# Designing a minibinder for a bacterial CRM domain

The binder covers a surface of a bacterial CRM domain-containing protein made of positively charged helices, a strand with hydrophobic side chains, and the adjoining loop. Structures and outcomes alike come from computer modelling, not from measurement.

Target sequence: MLTGKQKRHLRALGHSLKPIIQIGKKEIEEALINEVNAALEHHELIKVKLLESCMLDKHESSEMLARACNAQVAQILGRTFLLYRPAETPVIVLPAAAKPARAQS

Starting binder, 89 residues: DNIKIRRIKMLAIYDKEGRLILYTLEAKATKDGIIYEVNVNGEDNGDKEGVVDVSILIEHDGKSFYDEFKAYSKEEVDYLTEKIIREVI

The predicted pose of the binder on its target:
């Protein structure tokens, strides 16, 4: 699960990305899932665009695709969303989740 | 200059304490006959109570402006969004 700080980091990396995955009238089928899995393994963070021909709601489609690909949604903005899944050999380094809750001496 | 902002779709979702947890806006801003596409998304970041992380994207003709800010209410998101639009376009 991504923290707010981790999502901010991913948004900073991803806002200028071009969408390499598009969801159209076929919605979320096996071929799309396979394409997304390959893209996540290669890039870890990708931008997905919902074409106007897609009948799915953006919140519904982002959640469906994230679940199908064992990924997390880092952002929904307009008709795009960012998906994140670390690769087998991760390249993207996320910031720590929280500062220490206790002082140690 | 004459800036007009037209809201197309807006969604604001609150928790039972009345705190904003999700905000989305699709809008068009017009200046001097040029139409800019505006998209805003805010969500509770989970790091601090009552704080929403907001992203704003303003696009025209393949060019874009992107920024982020924090807000504590729908009214603050609306105010900062309009302020940024007027400053950018």
């Amino acid at each position: 699960m991504l923290t707010g700080k981790q999502k901010r980091h991913l948004r900073a990396l991803g806002h200028s990305l071009k969408p390499i995955i598009q969801i159209g009238k076929k919605e979320i089928e096996e071929a799309l899932i396979n394409e997304v899995n390959a893209a996540l393994e290669h890039h870890e963070l990708i931008k997905v665009k919902l074409l106007e021909s897609c009948m799915l709601d953006k919140h519904e489609s982002s959640e469906m695709l994230a679940r199908a690909c064992n990924a997390q949604v880092a952002q929904i903005l307009g008709r795009t969303f960012l998906l994140y899944r670390p690769a087998e050999t991760p390249v993207i380094v996320l910031p720590a989740a929280a500062k220490p809750a206790r002082a140690q001496s | 200059d004459n800036i007009k902002i037209r809201r197309i779709k807006m969604l604001a979702i609150y928790d039972k304490e009345g705190r904003l947890i999700l905000y989305t806006l699709e809008a068009k801003a017009t200046k001097d006959g040029i139409i800019y596409e505006v998209n805003v998304n805010g969500e509770d970041n989970g790091d601090k109570e009552g704080v929403v992380d907001v992203s704003i994207l303003i696009e025209h003709d393949g060019k874009s402006f992107y920024d982020e800010f924090k807000a504590y209410s729908k009214e603050e998101v609306d105010y900062l969004t309009e302020k940024i639009i007027r400053e950018v376009i």

At the start, binder Glu43, Asp47, Asp53 and Glu68 form salt bridges with the target's helical Lys7, Arg8 and Arg11. Binder Asn41, Ser55, Leu57 and Tyr66 meet the target strand from Gln75 to Leu77. Every change is made in the binder, and each trial is compared with the reference, the best design so far.

## Trial 1

Changing Thr24 to Val, Val40 to Ile and Glu43 to Lys is strongly disfavored by the calculation. No reliable binding arrangement emerges. Glu43 pairs with target Lys7 in the reference, so reversing its charge plausibly turns attraction into repulsion, though the other changes may contribute.

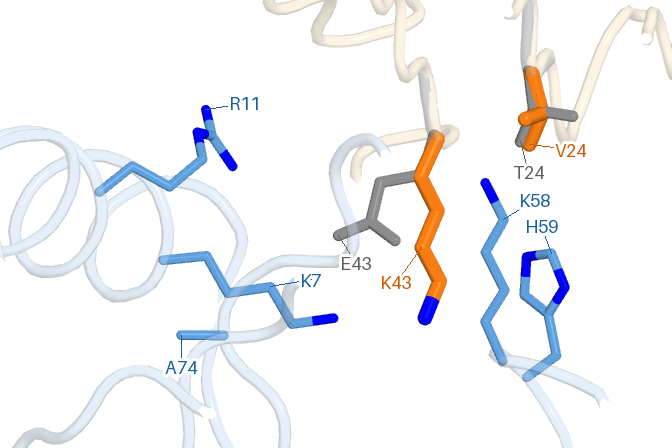
Glu43 to Lys and Thr24 to Val, overlaid on the reference pose near target Lys7, Lys58 and His59, with old side chains gray, new ones orange and target residues blue. Only one of the repeated predictions is pictured each time, with dashes for its possible hydrogen bonds; a bond that most other predictions lack is treated as absent in the text.

## Trial 2

With Thr24 to Asp and Asn41 to Arg, predicted affinity increases. Thr24 only grazes target Lys58 and His59, whereas Asp24 forms a salt bridge with Lys58. Arg41 keeps contact with target Ile76 and Leu77, but gives up a hydrogen bond to the Ile76 backbone and brings positive charge near Lys58. The pair seems to outweigh these costs, and both changes enter the reference.

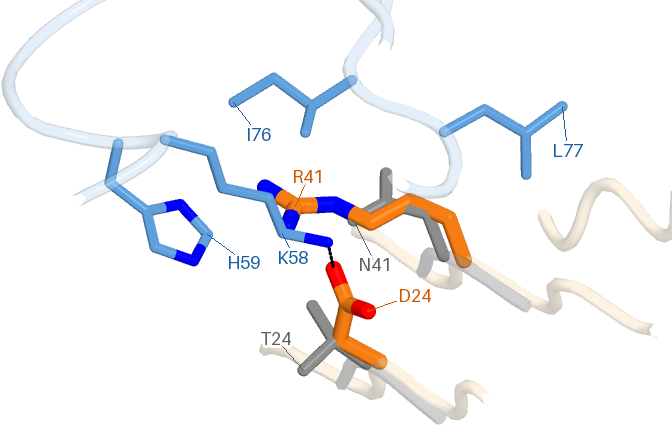
Asn41 to Arg and Thr24 to Asp beside target Lys58, His59, Ile76 and Leu77.

## Trial 3

Ile21 to Asn with Arg41 to Lys is predicted to be damaging. Lys41 hydrogen-bonds to the target Ile76 backbone but loses arginine's packing against Ile76 and Leu77, so positive charge alone may not suffice. Position 21 has no lasting target contact either way, although a polar replacement could disturb the binder's fold.

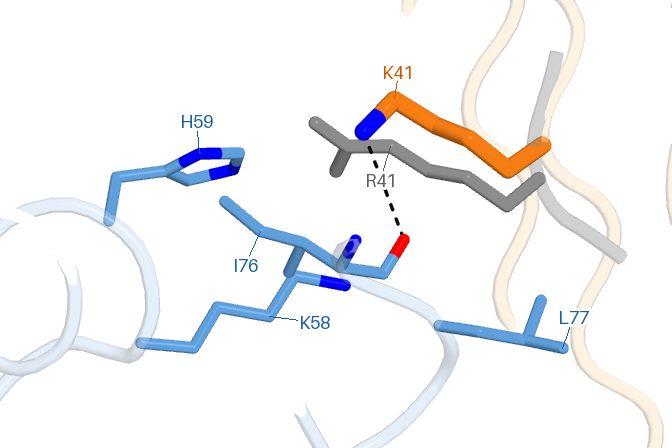
Arg41 to Lys with target Lys58, His59, Ile76 and Leu77.

## Trial 4

Asp24 to Pro, Val40 to Ile and Arg41 to Tyr together decrease predicted affinity sharply. Proline loses the salt bridge to target Lys58 and, lacking a backbone NH, generally suits strands poorly. Tyr41 rests against target His59 and Ile76 but leaves Leu77, which position 40 still only brushes. A new backbone hydrogen bond between binder Asn45 and target Arg8 apparently cannot compensate.

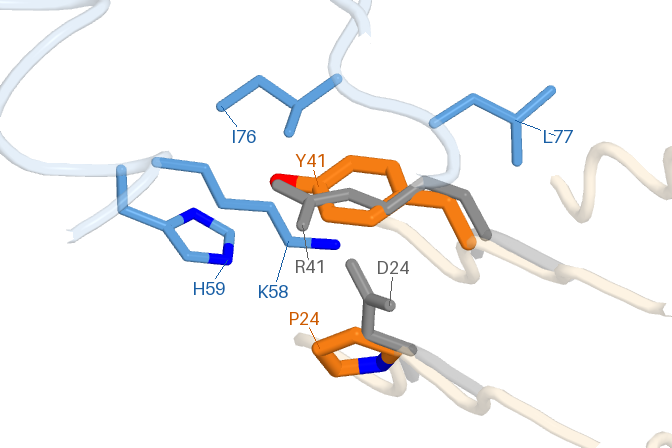
Arg41 to Tyr and Asp24 to Pro near target Lys58, His59, Ile76 and Leu77.

## Trial 5

The calculation strongly disfavors Arg41 to Val, Asn45 to Trp and Tyr66 to Gln. The binder has no dependable placement. Valine may be too short to replace arginine along the target strand, glutamine lacks the ring that meets target His15 and Leu77, and tryptophan could crowd target Gly4.

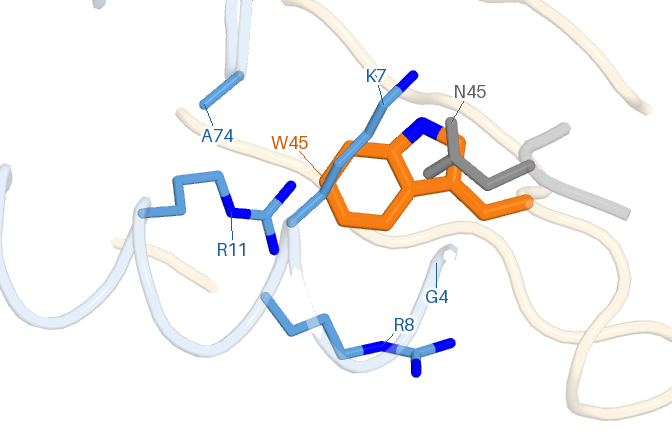
Asn45 to Trp with target Gly4, Lys7, Arg8 and Arg11.

## Trial 6

Asp24 to Glu, Asn45 to Asp and Lys70 to Trp are predicted to be very damaging. Glu24 keeps the salt bridge to target Lys58 and adds a hydrogen bond to His59. Asp45 still touches target Gly4, and Trp70 removes a positive charge near target Arg8. These contacts look reasonable and leave the loss unexplained.

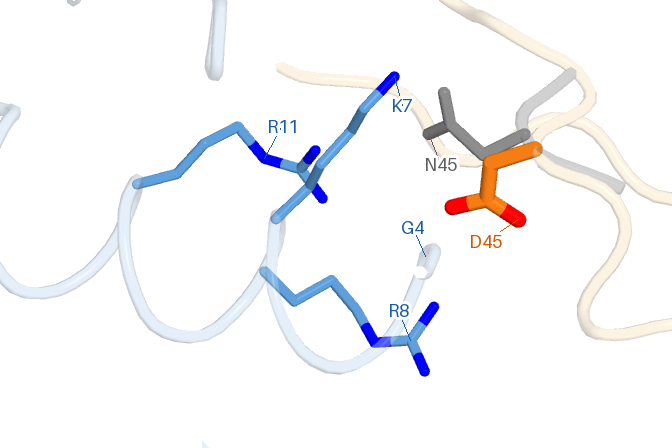
Asn45 to Asp beside target Gly4, Lys7, Arg8 and Arg11.

## Trial 7

Predicted affinity falls steeply with Arg41 to Asp, Gly46 to Glu and Glu68 to Gln. Short Asp41 hardly reaches the target strand, and neutral Gln68 loses the salt bridge to target Arg11. The binder shifts, and its Asp53 also loses Arg11. Glu46 gains a hydrogen bond to the target Gly4 backbone and binder Glu43 picks up Arg11, apparently an inadequate exchange.

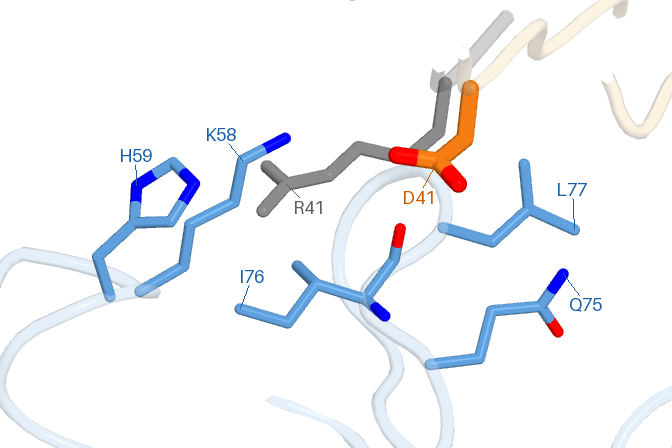
Arg41 to Asp with target Lys58, Gln75, Ile76 and Leu77.

## Trial 8

Asp24 to Glu, Asp44 to Glu and Tyr66 to Phe are heavily disfavored by the calculation. The model finds no convincing arrangement. Both acids keep their charge, but extra length could misalign their salt bridges to target Lys58 and Arg102. Phenylalanine also lacks the hydroxyl that bonds to target Gln75.

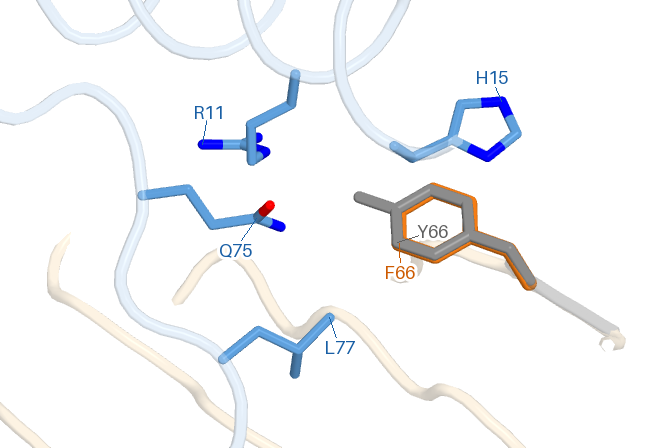
Tyr66 to Phe, overlaid on the reference pose near target Arg11, His15, Gln75 and Leu77.

## Trial 9

Combining Leu22 to Tyr, Glu43 to Phe and Asp44 to Glu greatly decreases predicted affinity. The complex is too uncertain to read. In the reference, Leu22 only skims target His59, Glu43 skims Lys7, and Asp44 pairs with Arg102. The new rings may fit poorly among polar neighbors, but no cause is isolated.

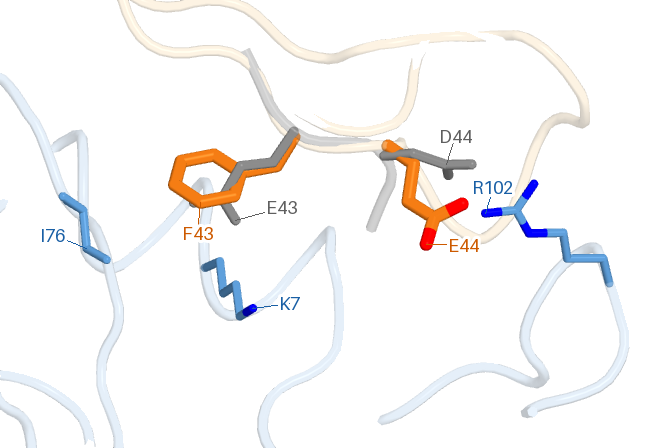
Glu43 to Phe and Asp44 to Glu, overlaid on the reference pose near target Lys7, Ile76 and Arg102.

## Trial 10

Asp47 to Tyr with Glu49 to Lys is predicted to be tolerated, with essentially no difference. Position 47 loses its contact with target Gly4 and salt bridge to Arg8, while position 49 leaves target Arg102. These loop contacts appear dispensable, perhaps because exposed, mobile pairings contribute little. The reference stays.

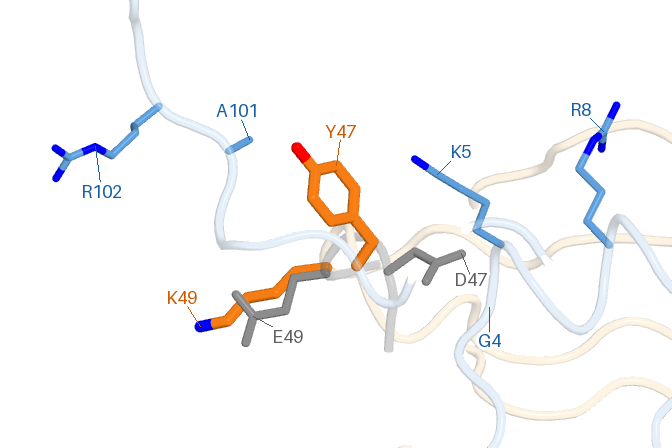
Asp47 to Tyr and Glu49 to Lys with target Gly4, Arg8 and Arg102.

## Trial 11

Asn39 to Leu, Ser55 to Asn and Glu68 to Trp are predicted to be severely damaging. No trustworthy placement results. Tryptophan cannot replace the salt bridge to target Arg11, and asparagine may crowd the spot where serine bonds to target Gln75. Leucine's effect beside target Gly78 cannot be separated from these.

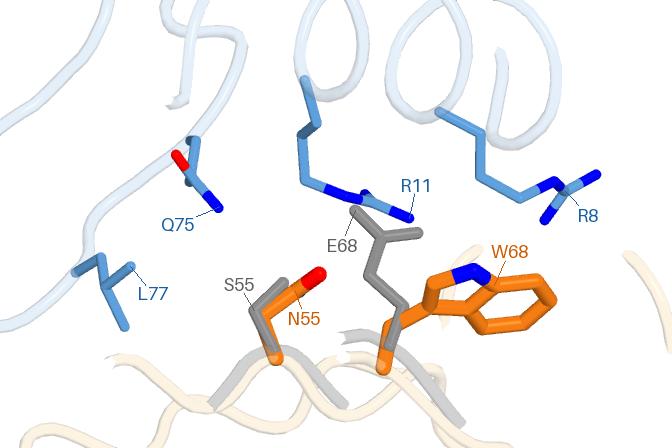
Glu68 to Trp and Ser55 to Asn, overlaid on the reference pose near target Arg8, Arg11, Gln75 and Leu77.

## Trial 12

With Asp15 to Gln and Tyr66 to Phe, predicted affinity drops a long way. Binder position 15 has no sustained target contact before or after. Phe66 still lies against target His15 and Leu77 but loses the hydrogen bond to Gln75. The binder shifts, and its Ser55 loses both Gln75 and Leu77, suggesting that the tyrosine hydroxyl helps align this patch.

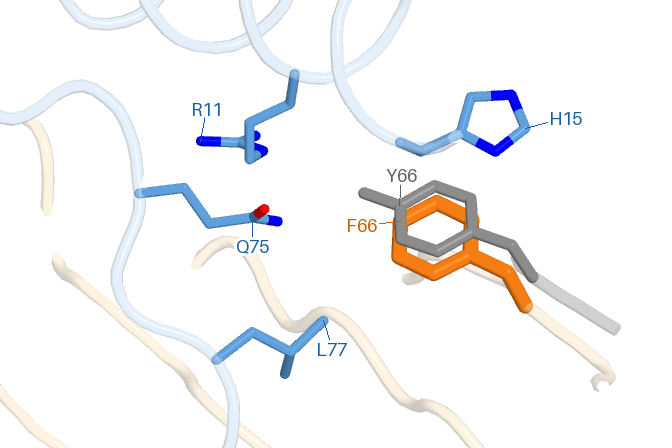
Tyr66 to Phe among target Arg11, His15, Gln75 and Leu77.

## Trial 13

The calculation strongly disfavors Asp24 to Tyr with Glu43 to Asp. It yields no credible binding arrangement. Tyrosine removes the charge that pairs with target Lys58, a plausible cost. Shortening Glu43, which only grazes target Lys7 in the reference, may also contribute.

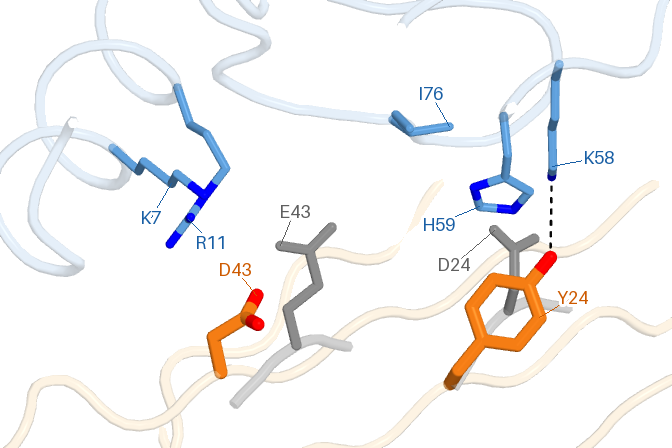
Asp24 to Tyr and Glu43 to Asp near target Lys7, Lys58 and His59.

## Trial 14

Asn39 to Pro, Glu49 to Leu and Lys70 to Ala are predicted to be advantageous. Asn39 touches target Gly78, whereas proline's compact, nonpolar ring also meets Leu77. Ala70 removes likely repulsion from target Arg8, and Leu49 gives up contact with Arg102.

Elsewhere, binder Leu11 and Asp24 settle against target His59, and binder Glu26 forms a salt bridge with Lys58. Binder Arg41 no longer sits close to that lysine's charge, though Ser55 loses contact with target Leu77. The changes share the credit, and all enter the reference.

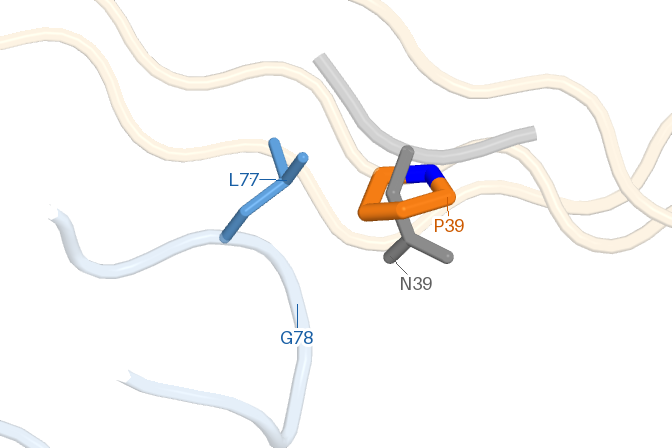
Asn39 to Pro beside target Leu77 and Gly78.

## Trial 15

Leu57 to Val with Glu68 to Ser greatly decreases predicted affinity. The shorter valine scarcely reaches target Leu77, and serine abandons the salt bridge to target Arg11. The binder shifts, and its Leu11, Asp24 and Arg41 lose interactions with target His59. The shortened side chains may no longer hold the sheet in position.

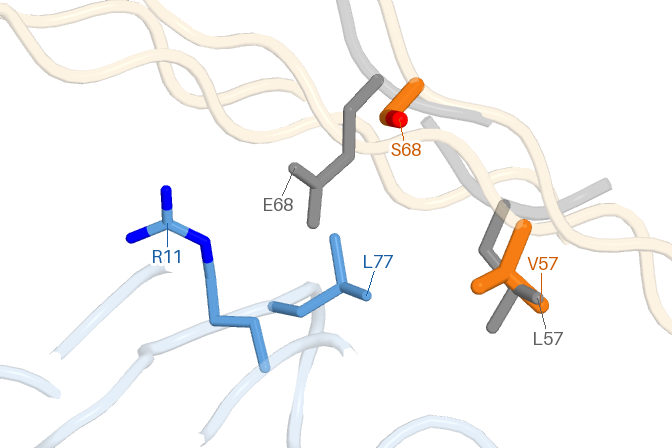
Glu68 to Ser and Leu57 to Val with target Arg11 and Leu77.

## Trial 16

Asp24 to Ser and Ser55 to Glu are strongly disfavored by the calculation. The binder's placement becomes unreliable. Serine cannot form the salt bridge to target Lys58, while glutamate puts bulk and charge where a small hydroxyl bonds to target Gln75. Either could be responsible.

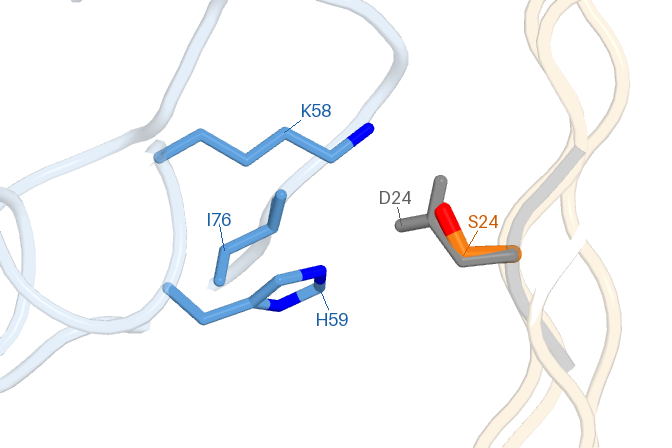
Asp24 to Ser, overlaid on the reference pose near target Lys58, His59 and Ile76.

## Trial 17

Predicted affinity decreases with Pro39 to Phe and Leu49 to Asp. Position 49 stays out of steady contact. Phe39 keeps target Gly78 but trades Leu77 for Arg79. The binder shifts, gaining a salt bridge from its Glu37 to Arg79 while its Leu11 and Asp24 lose packing against target His59. The larger ring may suit this edge less well than proline.

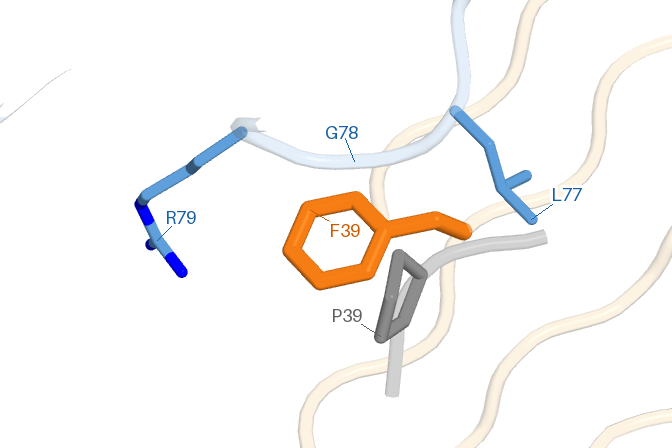
Pro39 to Phe with target Leu77, Gly78 and Arg79.

## What the predictions favor

The best design comes from trial 14 and carries Thr24 to Asp, Asn39 to Pro, Asn41 to Arg, Glu49 to Leu and Lys70 to Ala. Its predicted binding is far better than the start's, with a confidently modelled interface.

Final binder: DNIKIRRIKMLAIYDKEGRLILYDLEAKATKDGIIYEVPVRGEDNGDKLGVVDVSILIEHDGKSFYDEFAAYSKEEVDYLTEKIIREVI

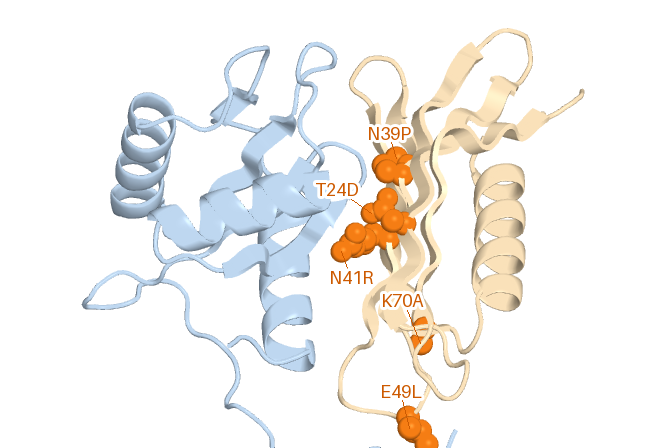
The final complex, with the target pale blue, the binder pale orange and side chains that differ from the start as orange spheres.

The predictions favor acids facing the target's positive helices: binder Asp24 and Glu26 at Lys58, Glu43 at Lys7, Asp53 at Arg8 and Arg11, and Glu68 at Arg11. Side-chain length may matter too, since neither design with Glu24 keeps up with the reference. Loop positions 47 and 49 appear more forgiving.

Around target Leu77, they favor close packing from compact Pro39, long Arg41, Leu57 and the Tyr66 ring. Binder Ser55 and Tyr66 supply hydroxyls for target Gln75, while binder Leu11, Asp24 and Arg41 engage target His59.

Because changes come in groups, individual preferences remain inferences. The predictions argue against removing the acids at binder positions 24 and 68, reversing the charge at 43, shortening 41 or 57, enlarging 55, or dropping the hydroxyl at 66.